# Editing a nanobody against a Sulfolobales UPF0033 domain-containing protein

Target sequence, possibly one domain of the full protein: MQVLDLTTEECPIPFMKSFATLIKMKNGEQLEVITSDPKCYDMLLEGAKTLQQKVLDSYKKEGKYYVIFERVENRAEKIESTC

Starting nanobody (VHH): QVQLVESGGGLVQAGGSLRLSCAVSGRTSSLIAIGWFRQAPGKEREFVAGIFEFNGYEYVADSAKGRFTISRDNAKNSVYLQMDSLKPEDTALYYCAALTVRGLEDYESEGAYDYWGQGTQVTVSS

Predicted complex (target, then binder):
């Protein structure tokens, strides 16, 4: 499982780096992302829905926000890649 | 295909305001954000501001903070750049551009944006 600690980054950088990393991963690989900004946490969850990626877990602990993604290669990405 | 059309440029005096519009059509599920760039004569195209399509979160270049505001109107499929306290150095051709998932690594670089409008001229006189 790959870990991105982005607690020192301002929005939207945690979103940008997380999904740029995730979309390059193989199907079924997992990514843990850590952010300190609640707006970025919300963006990560919304982005997963928009890009149809799995969120295996998400929680707040000691002022930090954790999101664990699982890479899902999906039909929407393939359609747009070939267009 | 994503298509972008800018409007609202013109001549304005220093200290004035202008609102640029970007009409967005042909949206796809890979469209992440709409950004504004500008290119002054003899200079490279530089990032100004952007707005995420799925939630409206705004990201603004340091050079534009405090003077420029980006917004959207989903009912009109438009993104706006409100420019206040304009200076002669803001004179440039302003472009809107579309960021897709493929460009996420470098969202302030023009190379990250796959679709571009034709641009609208903003001229700020002293």
């Amino acid at each position: 499982m790959q870990v991105l600690d982005l607690t020192t980054e301002e929005c939207p950088i945690p979103f940008m780096k997380s999904f740029a990393t995730l979309i390059k991963m193989k199907n079924g690989e997992q990514l843990e992302v850590i952010t300190s900004d609640p707006k970025c946490y919300d963006m990560l969850l919304e982005g997963a829905k928009t890009l149809q990626q799995k969120v295996l877990d998400s929680y707040k602990k000691e002022g930090k926000y954790y999101v664990i993604f699982e890479r899902v290669e999906n039909r929407a990405e393939k359609i747009e890649s070939t267009c | 295909q994503v298509q972008l059309v800018e409007s609202g440029g013109g001549l304005v005096q220093a200290g004035g305001s202008l609102r640029l519009s970007c009409a967005v059509s042909g949206r796809t599920s890979s469209l992440i954000a709409i950004g504004w760039f500008r290119q002054a004569p003899g200079k490279e195209r530089e990032f100004v501001a952007g707005i995420f399509e799925f939630n409206g979160y705004e990201y603004v270049a340091d050079s534009a903070k405090g003077r420029f505001t980006i917004s959207r109107d989903n009912a009109k499929n438009s993104v706006y750049l409100q420019m206040d306290s304009l200076k002669p150095e803001d004179t440039a051709l302003y472009y809107c551009a579309a960021l897709t998932v493929r460009g996420l690594e470098d969202y302030e670089s023009e190379g990250a944006y796959d679709y571009w409008g034709q641009g609208t001229q903003v001229t700020v006189s002293s």

The site is largely helical. Target P12, F15, M16, F19, A20, I23, M43 and L51 offer nonpolar surface, alongside charged K24 and E46 and a stretch from A76 to E80. Numbering is sequential along each chain, with no antibody scheme.

At the start, the binder's CDR2 lays aromatic residues against target P12, F15 and M43, CDR3 covers M16, F19 and A20, and CDR1 hydrogen-bonds to E80. All structures and outcomes here are computed predictions, untested by experiment.

## Step 1: Y107W

As a result of Y107W, predicted affinity rises, and the edit is kept. In CDR3, Y107 rests on target P12, I13 and M16, while tryptophan retains only M16. The larger ring may suit that methionine, but the contacts alone don't explain the gain.

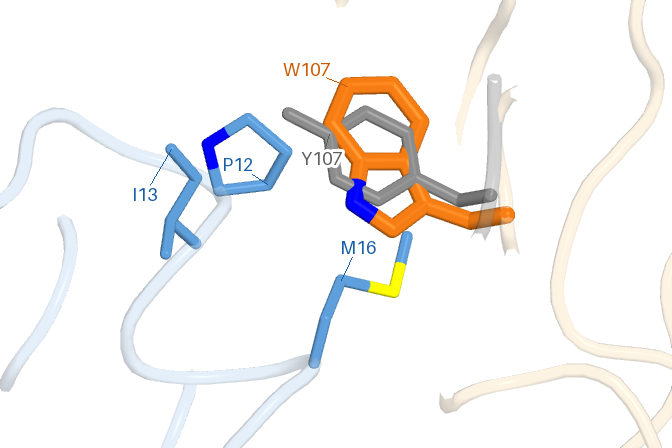
Y107W beside target P12, I13 and M16, with the old side chain gray, the new one orange and target residues blue. Only one of the repeated predictions is pictured each time, with dashes for its possible hydrogen bonds; the discussion ignores those that don't recur across predictions.

## Step 2: R102F

R102F makes modelled binding weaker and is dropped. This CDR3 arginine has no stable partner, and phenylalanine only grazes target I23. In this pose, the edit may expose a greasy ring with little packing in return.

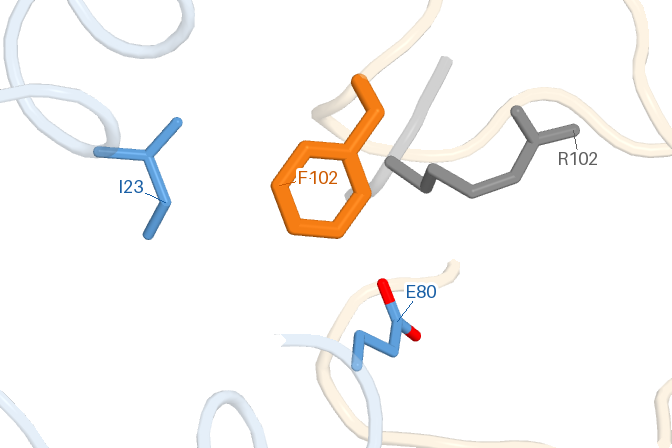
R102F near target I23 and E80.

## Step 3: L104I

The model says L104I weakens the interface, so leucine stays. This CDR3 side chain keeps target A20 but trades F19 for F15 and M16. Both isomers are hydrophobic, which suggests a matter of shape in these surroundings.

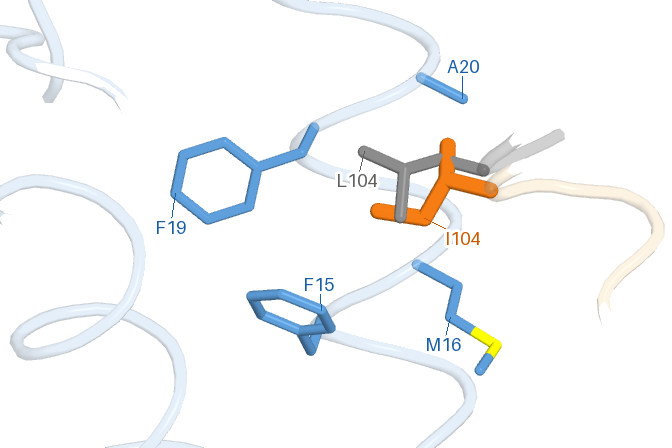
L104I with target F15, M16, F19 and A20.

## Step 4: F54H/Y57Q

With F54H/Y57Q in place, predicted engagement is far worse than for the running best, and no reliable pose emerges. In CDR2, F54 otherwise lies on target F15 and E46, and Y57 on C11, P12 and M43. More polar replacements plausibly suit this mostly nonpolar patch poorly. Neither is kept.

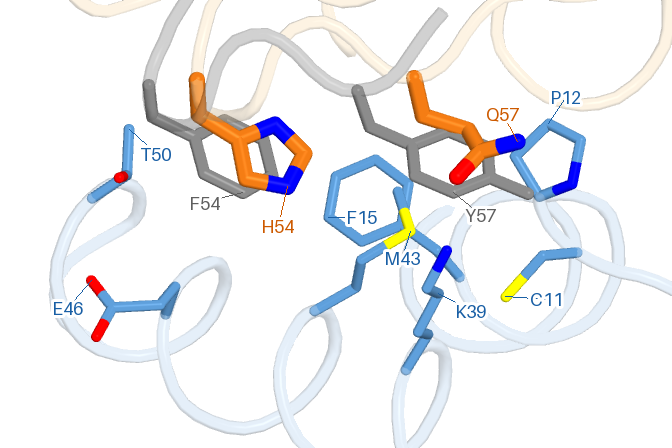
F54H/Y57Q around target C11, P12, F15, M43 and E46.

## Step 5: S29T/S30I/N55I/R102F

The S29T/S30I/N55I/R102F variant is predicted to bind better, in a shifted pose, and becomes the running best. Where the CDR1 serines have no lasting contacts, T29 hydrogen-bonds to the target K78 backbone, and I30 packs against T50, L51 and A76, bonding backbone to backbone with A76.

Binder position 55 exchanges a hydrogen bond to target E46 for nonpolar contact with F15 and M43. F102, unhelpful alone, now sits against target I23 and E77, perhaps thanks to the shift. No single edit can take the credit.

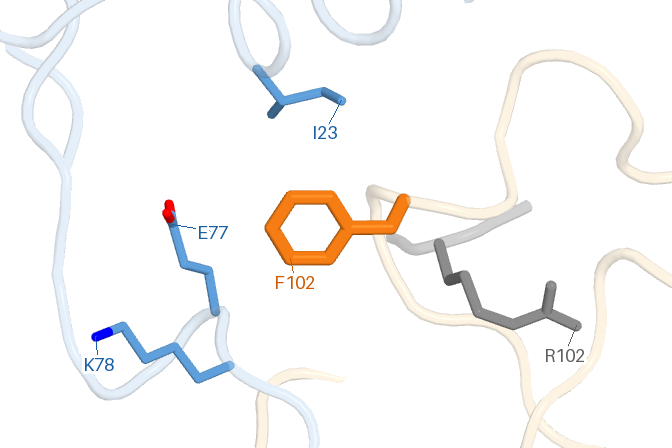
R102F with target I23, E77 and K78.

## Step 6: I30S/I32W

As a result of I30S/I32W, computed affinity falls sharply, the pose is uncertain, and both edits are discarded. Serine lacks the bulk that I30 sets against target T50, L51 and A76, while tryptophan may crowd the spot where binder I32 meets L51. Either could be responsible.

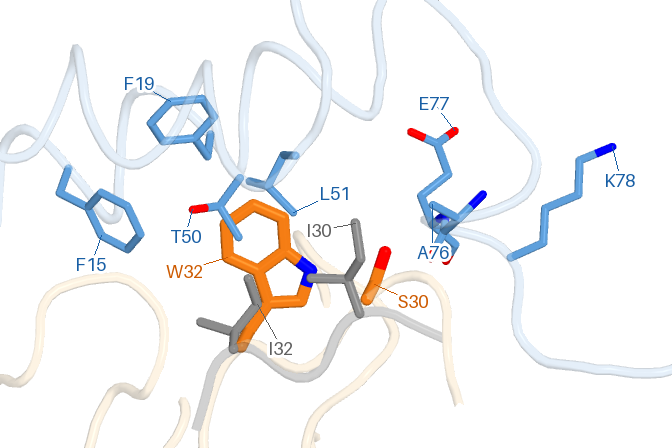
I30S/I32W laid onto the earlier pose, near target F15, T50, L51 and A76.

## Step 7: I30S/I55G/F102R/W107Y

I30S/I55G/F102R/W107Y makes predicted binding much weaker, with no dependable pose, and is rejected. The replaced side chains span all three CDRs and cover target L51, F15, M43, I23 and M16, so lost hydrophobic packing is a likely cause.

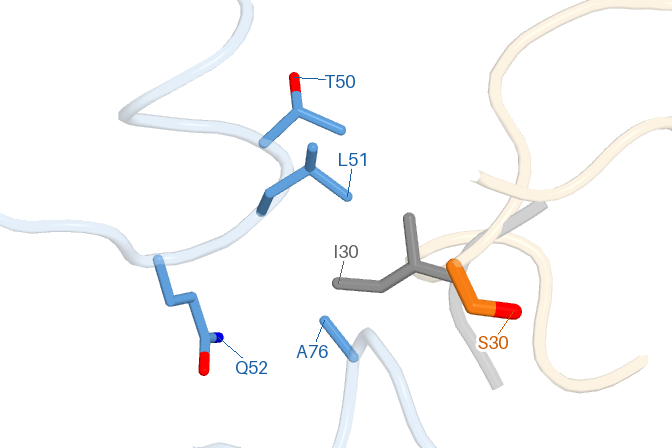
I30S with target T50, L51, Q52 and A76.

## Step 8: F54M/L104I

The model says F54M/L104I strengthens the interface, and both edits carry forward. Flexible M54 keeps target F15 and T50 while releasing E46 and G47. I104 adds target A20 to the F15, M16 and F19 that leucine covers. Elsewhere, binder I30 gains Q52 and binder E105 gains A20.

Since L104I alone loses in step 3, its value may depend on the surrounding edits, or M54 may supply the gain.

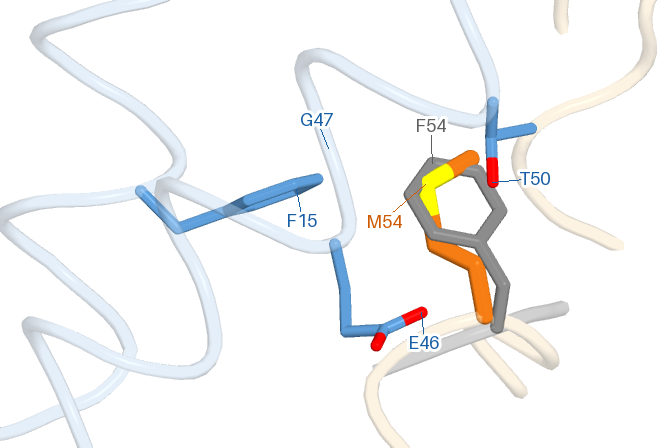
F54M with target F15, E46, G47 and T50.

## Step 9: I55L/F102A

With I55L/F102A in place, modelled engagement is far worse than for the running best, which stands. L55 keeps target M43 but leaves F15 for acidic D42 and E46, presumably poorer partners for a hydrocarbon. A102 merely brushes target I23, losing the ring's packing there and on E77.

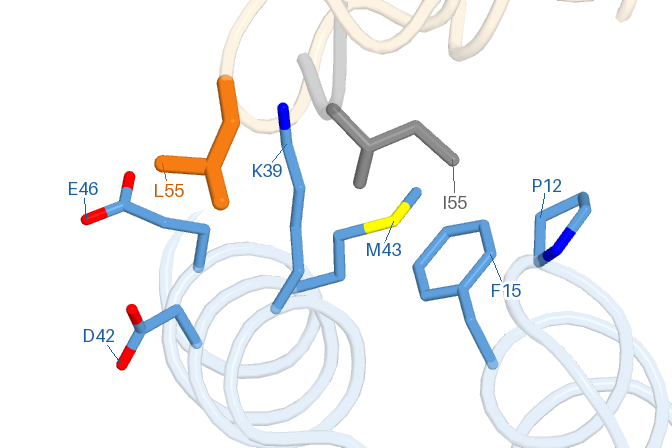
I55L among target F15, D42, M43 and E46.

## Step 10: M54A/Y115K

The M54A/Y115K variant is expected to bind far worse and is set aside. A54 keeps target T50 but no longer reaches F15, and K115 in CDR3 gives up tyrosine's faint touch on target I79 and E80. The binder also moves, costing I30 its contacts with target T50 and Q52 and its backbone bond to A76.

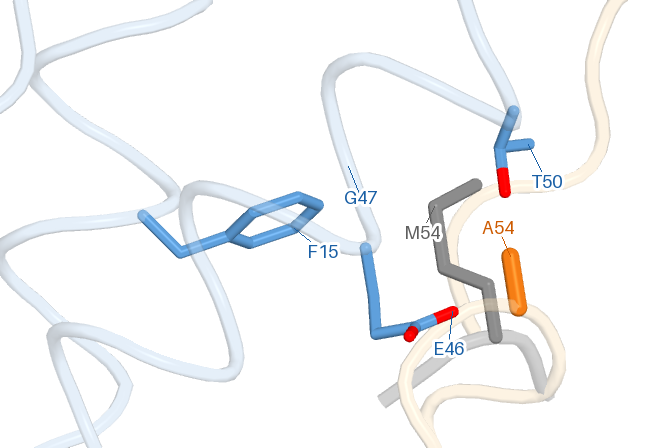
M54A with target F15, E46, G47 and T50.

## Step 11: T29S/I104L

As a result of T29S/I104L, much predicted affinity is lost, so neither reversion stays. S29 lacks threonine's bond to the target K78 backbone. L104 only skims target A20, where isoleucine also covers F15, M16 and F19. Beta-branching may help hold these loops in this pose.

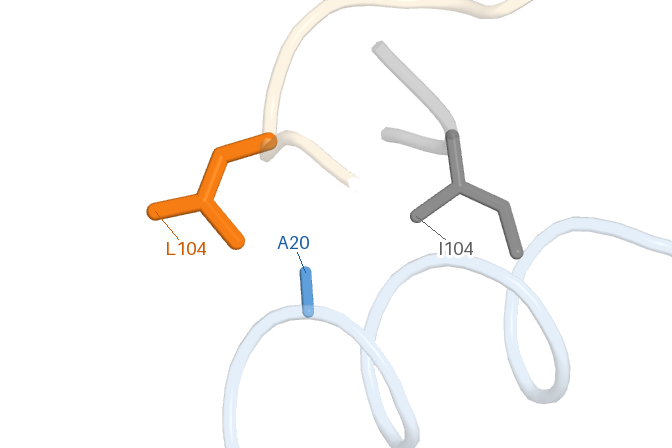
I104L near target A20, with the old binder laid onto the new pose.

## Step 12: I55R

I55R makes computed binding weaker and is not kept. Arginine retains target M43 and forms a salt bridge with E46, but loses F15, and neighboring contacts rearrange. The charge pair apparently fails to repay the lost nonpolar packing.

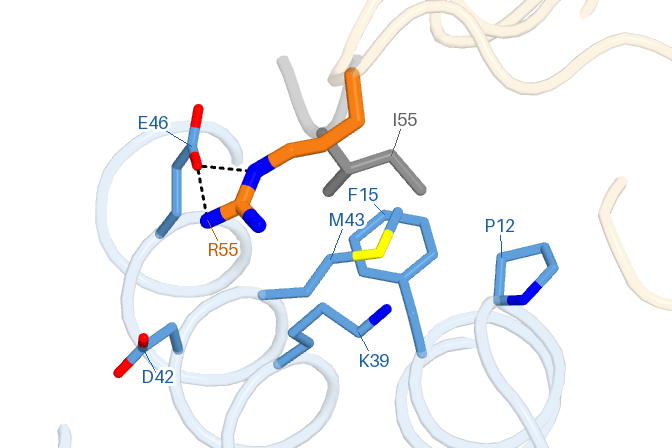
I55R among target F15, D42, M43 and E46.

## Step 13: T29S/I55A/F102Y/I104L

The model says T29S/I55A/F102Y/I104L greatly weakens the interface, so the running best stands. S29 loses the bond to target K78, A55 loses F15, and L104 loses A20, while binder I30 drops its backbone bond to A76. Y102 adds contact with target I79 and a hydrogen bond to the E77 backbone, seemingly too little to compensate.

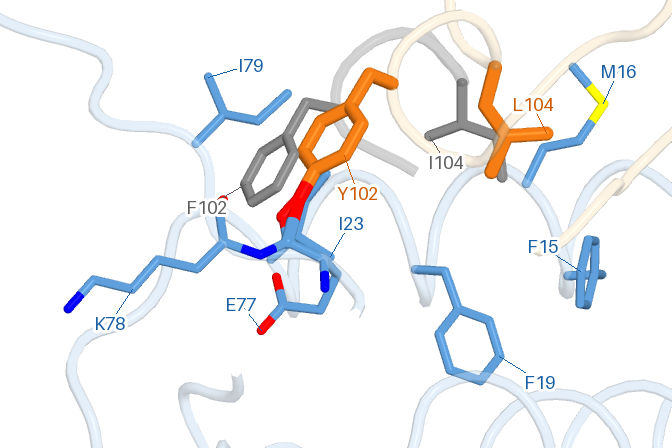
I104L/F102Y with target F15, M16, F19, I23, E77 and I79.

## Step 14: I30V/I104F/E105V/D114T

With I30V/I104F/E105V/D114T in place, predicted engagement is worse than for the running best, and the set is dropped. In a shifted pose, V30 keeps target L51 but moves its backbone bond from A76 to K78. F104, perhaps too bulky, leaves isoleucine's hydrophobic patch for target K17. V105 forfeits the salt bridge to target K24, and T114 loses aspartate's contact with I79.

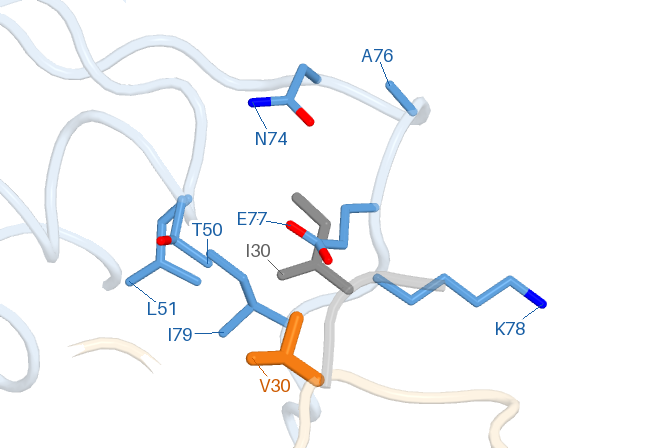
I30V with target T50, L51 and A76 through I79.

## Step 15: I30G/Y115F

The I30G/Y115F variant is predicted to bind far worse and is discarded. Glycine loses isoleucine's packing against target T50, L51, Q52 and A76, along with the backbone bond. Because F115 gains contact with target I79, the missing side chain and added flexibility at binder position 30 are the likelier cause.

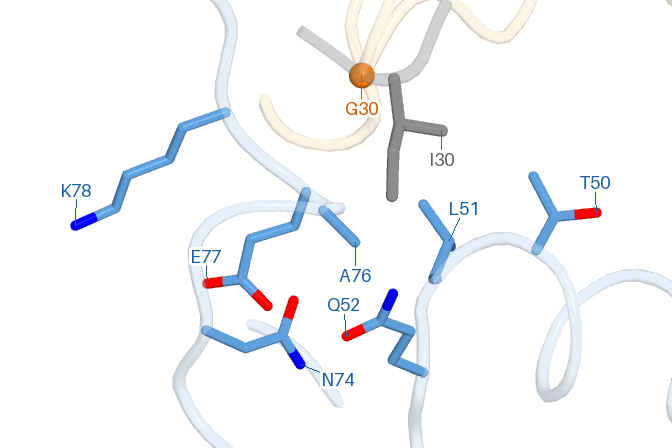
I30G with target T50, L51, Q52 and A76.

## Step 16: T28I/Y115H

As a result of T28I/Y115H, modelled affinity drops steeply, and neither edit is kept. Binder position 28 swaps a glancing contact with target A76 for one with I79, and H115 has no persistent partner. These marginal changes explain little, but the pose shifts and binder I30 suffers the same losses as in step 10, suggesting an indirect effect.

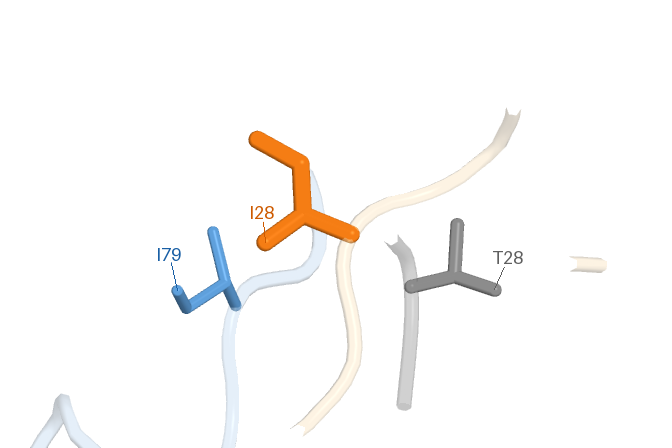
T28I near target I79, with the old binder laid onto the new pose.

## Step 17: F52K

F52K makes predicted binding much weaker, leaves no trustworthy pose, and is rejected. In CDR2, F52 rests on target F15 and M16. Lysine removes the ring and would bring a charge to nonpolar surface, probably at a high desolvation cost.

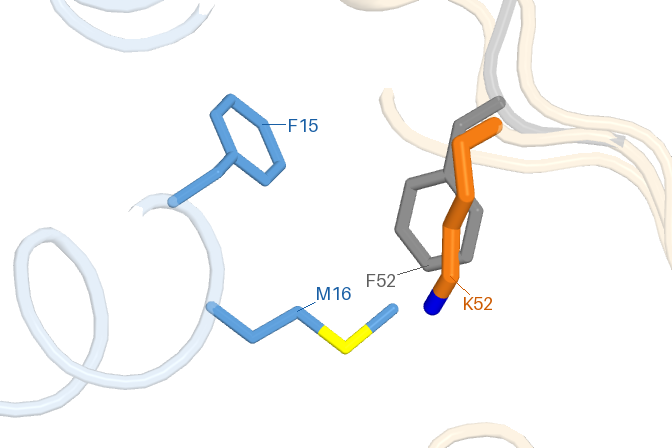
F52K laid onto the earlier pose, beside target F15 and M16.

## The best design

The best design comes from step 8 and carries S29T/S30I/F54M/N55I/R102F/L104I/Y107W. It is predicted to bind far better than the start, with moderate confidence in its interface.

Final sequence: QVQLVESGGGLVQAGGSLRLSCAVSGRTTILIAIGWFRQAPGKEREFVAGIFEMIGYEYVADSAKGRFTISRDNAKNSVYLQMDSLKPEDTALYYCAALTVFGIEDWESEGAYDYWGQGTQVTVSS

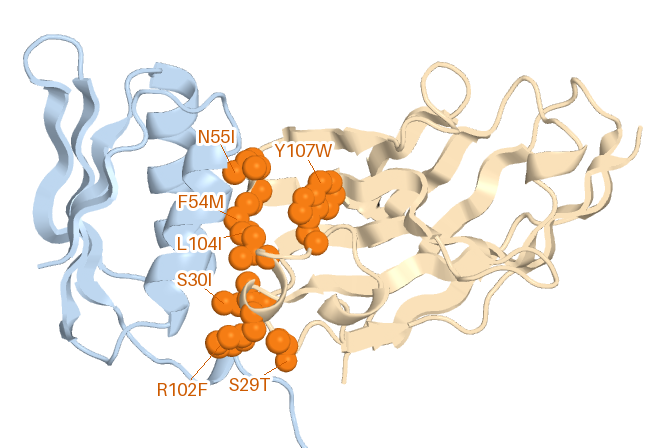
The final complex, with the target pale blue, the binder pale orange and side chains that differ from the start as orange spheres.

## What this target wants

The predictions favor hydrophobic cover over target F15 and M16. The binder supplies it through aromatic F52 and W107 and medium-sized nonpolar M54, I55 and I104, with Y57 extending to target P12. Single edits support F52, I55 and W107, whereas I104 and F102 lose alone and succeed only in combinations.

Around that core, the favored binder sets I30 against target T50, L51 and Q52, with I30 and T29 hydrogen-bonding to the backbone at A76 and K78, respectively. Nonpolar V101 and F102 cover target I23, and acidic E105 pairs with target K24.

The predictions argue against positive charge at binder positions 52 and 55, even when a salt bridge forms. They also disfavor combinations that shrink 30, 54, 55 or 102 to very small residues, make 54 and 57 more polar, or replace Y115, although those effects are not isolated.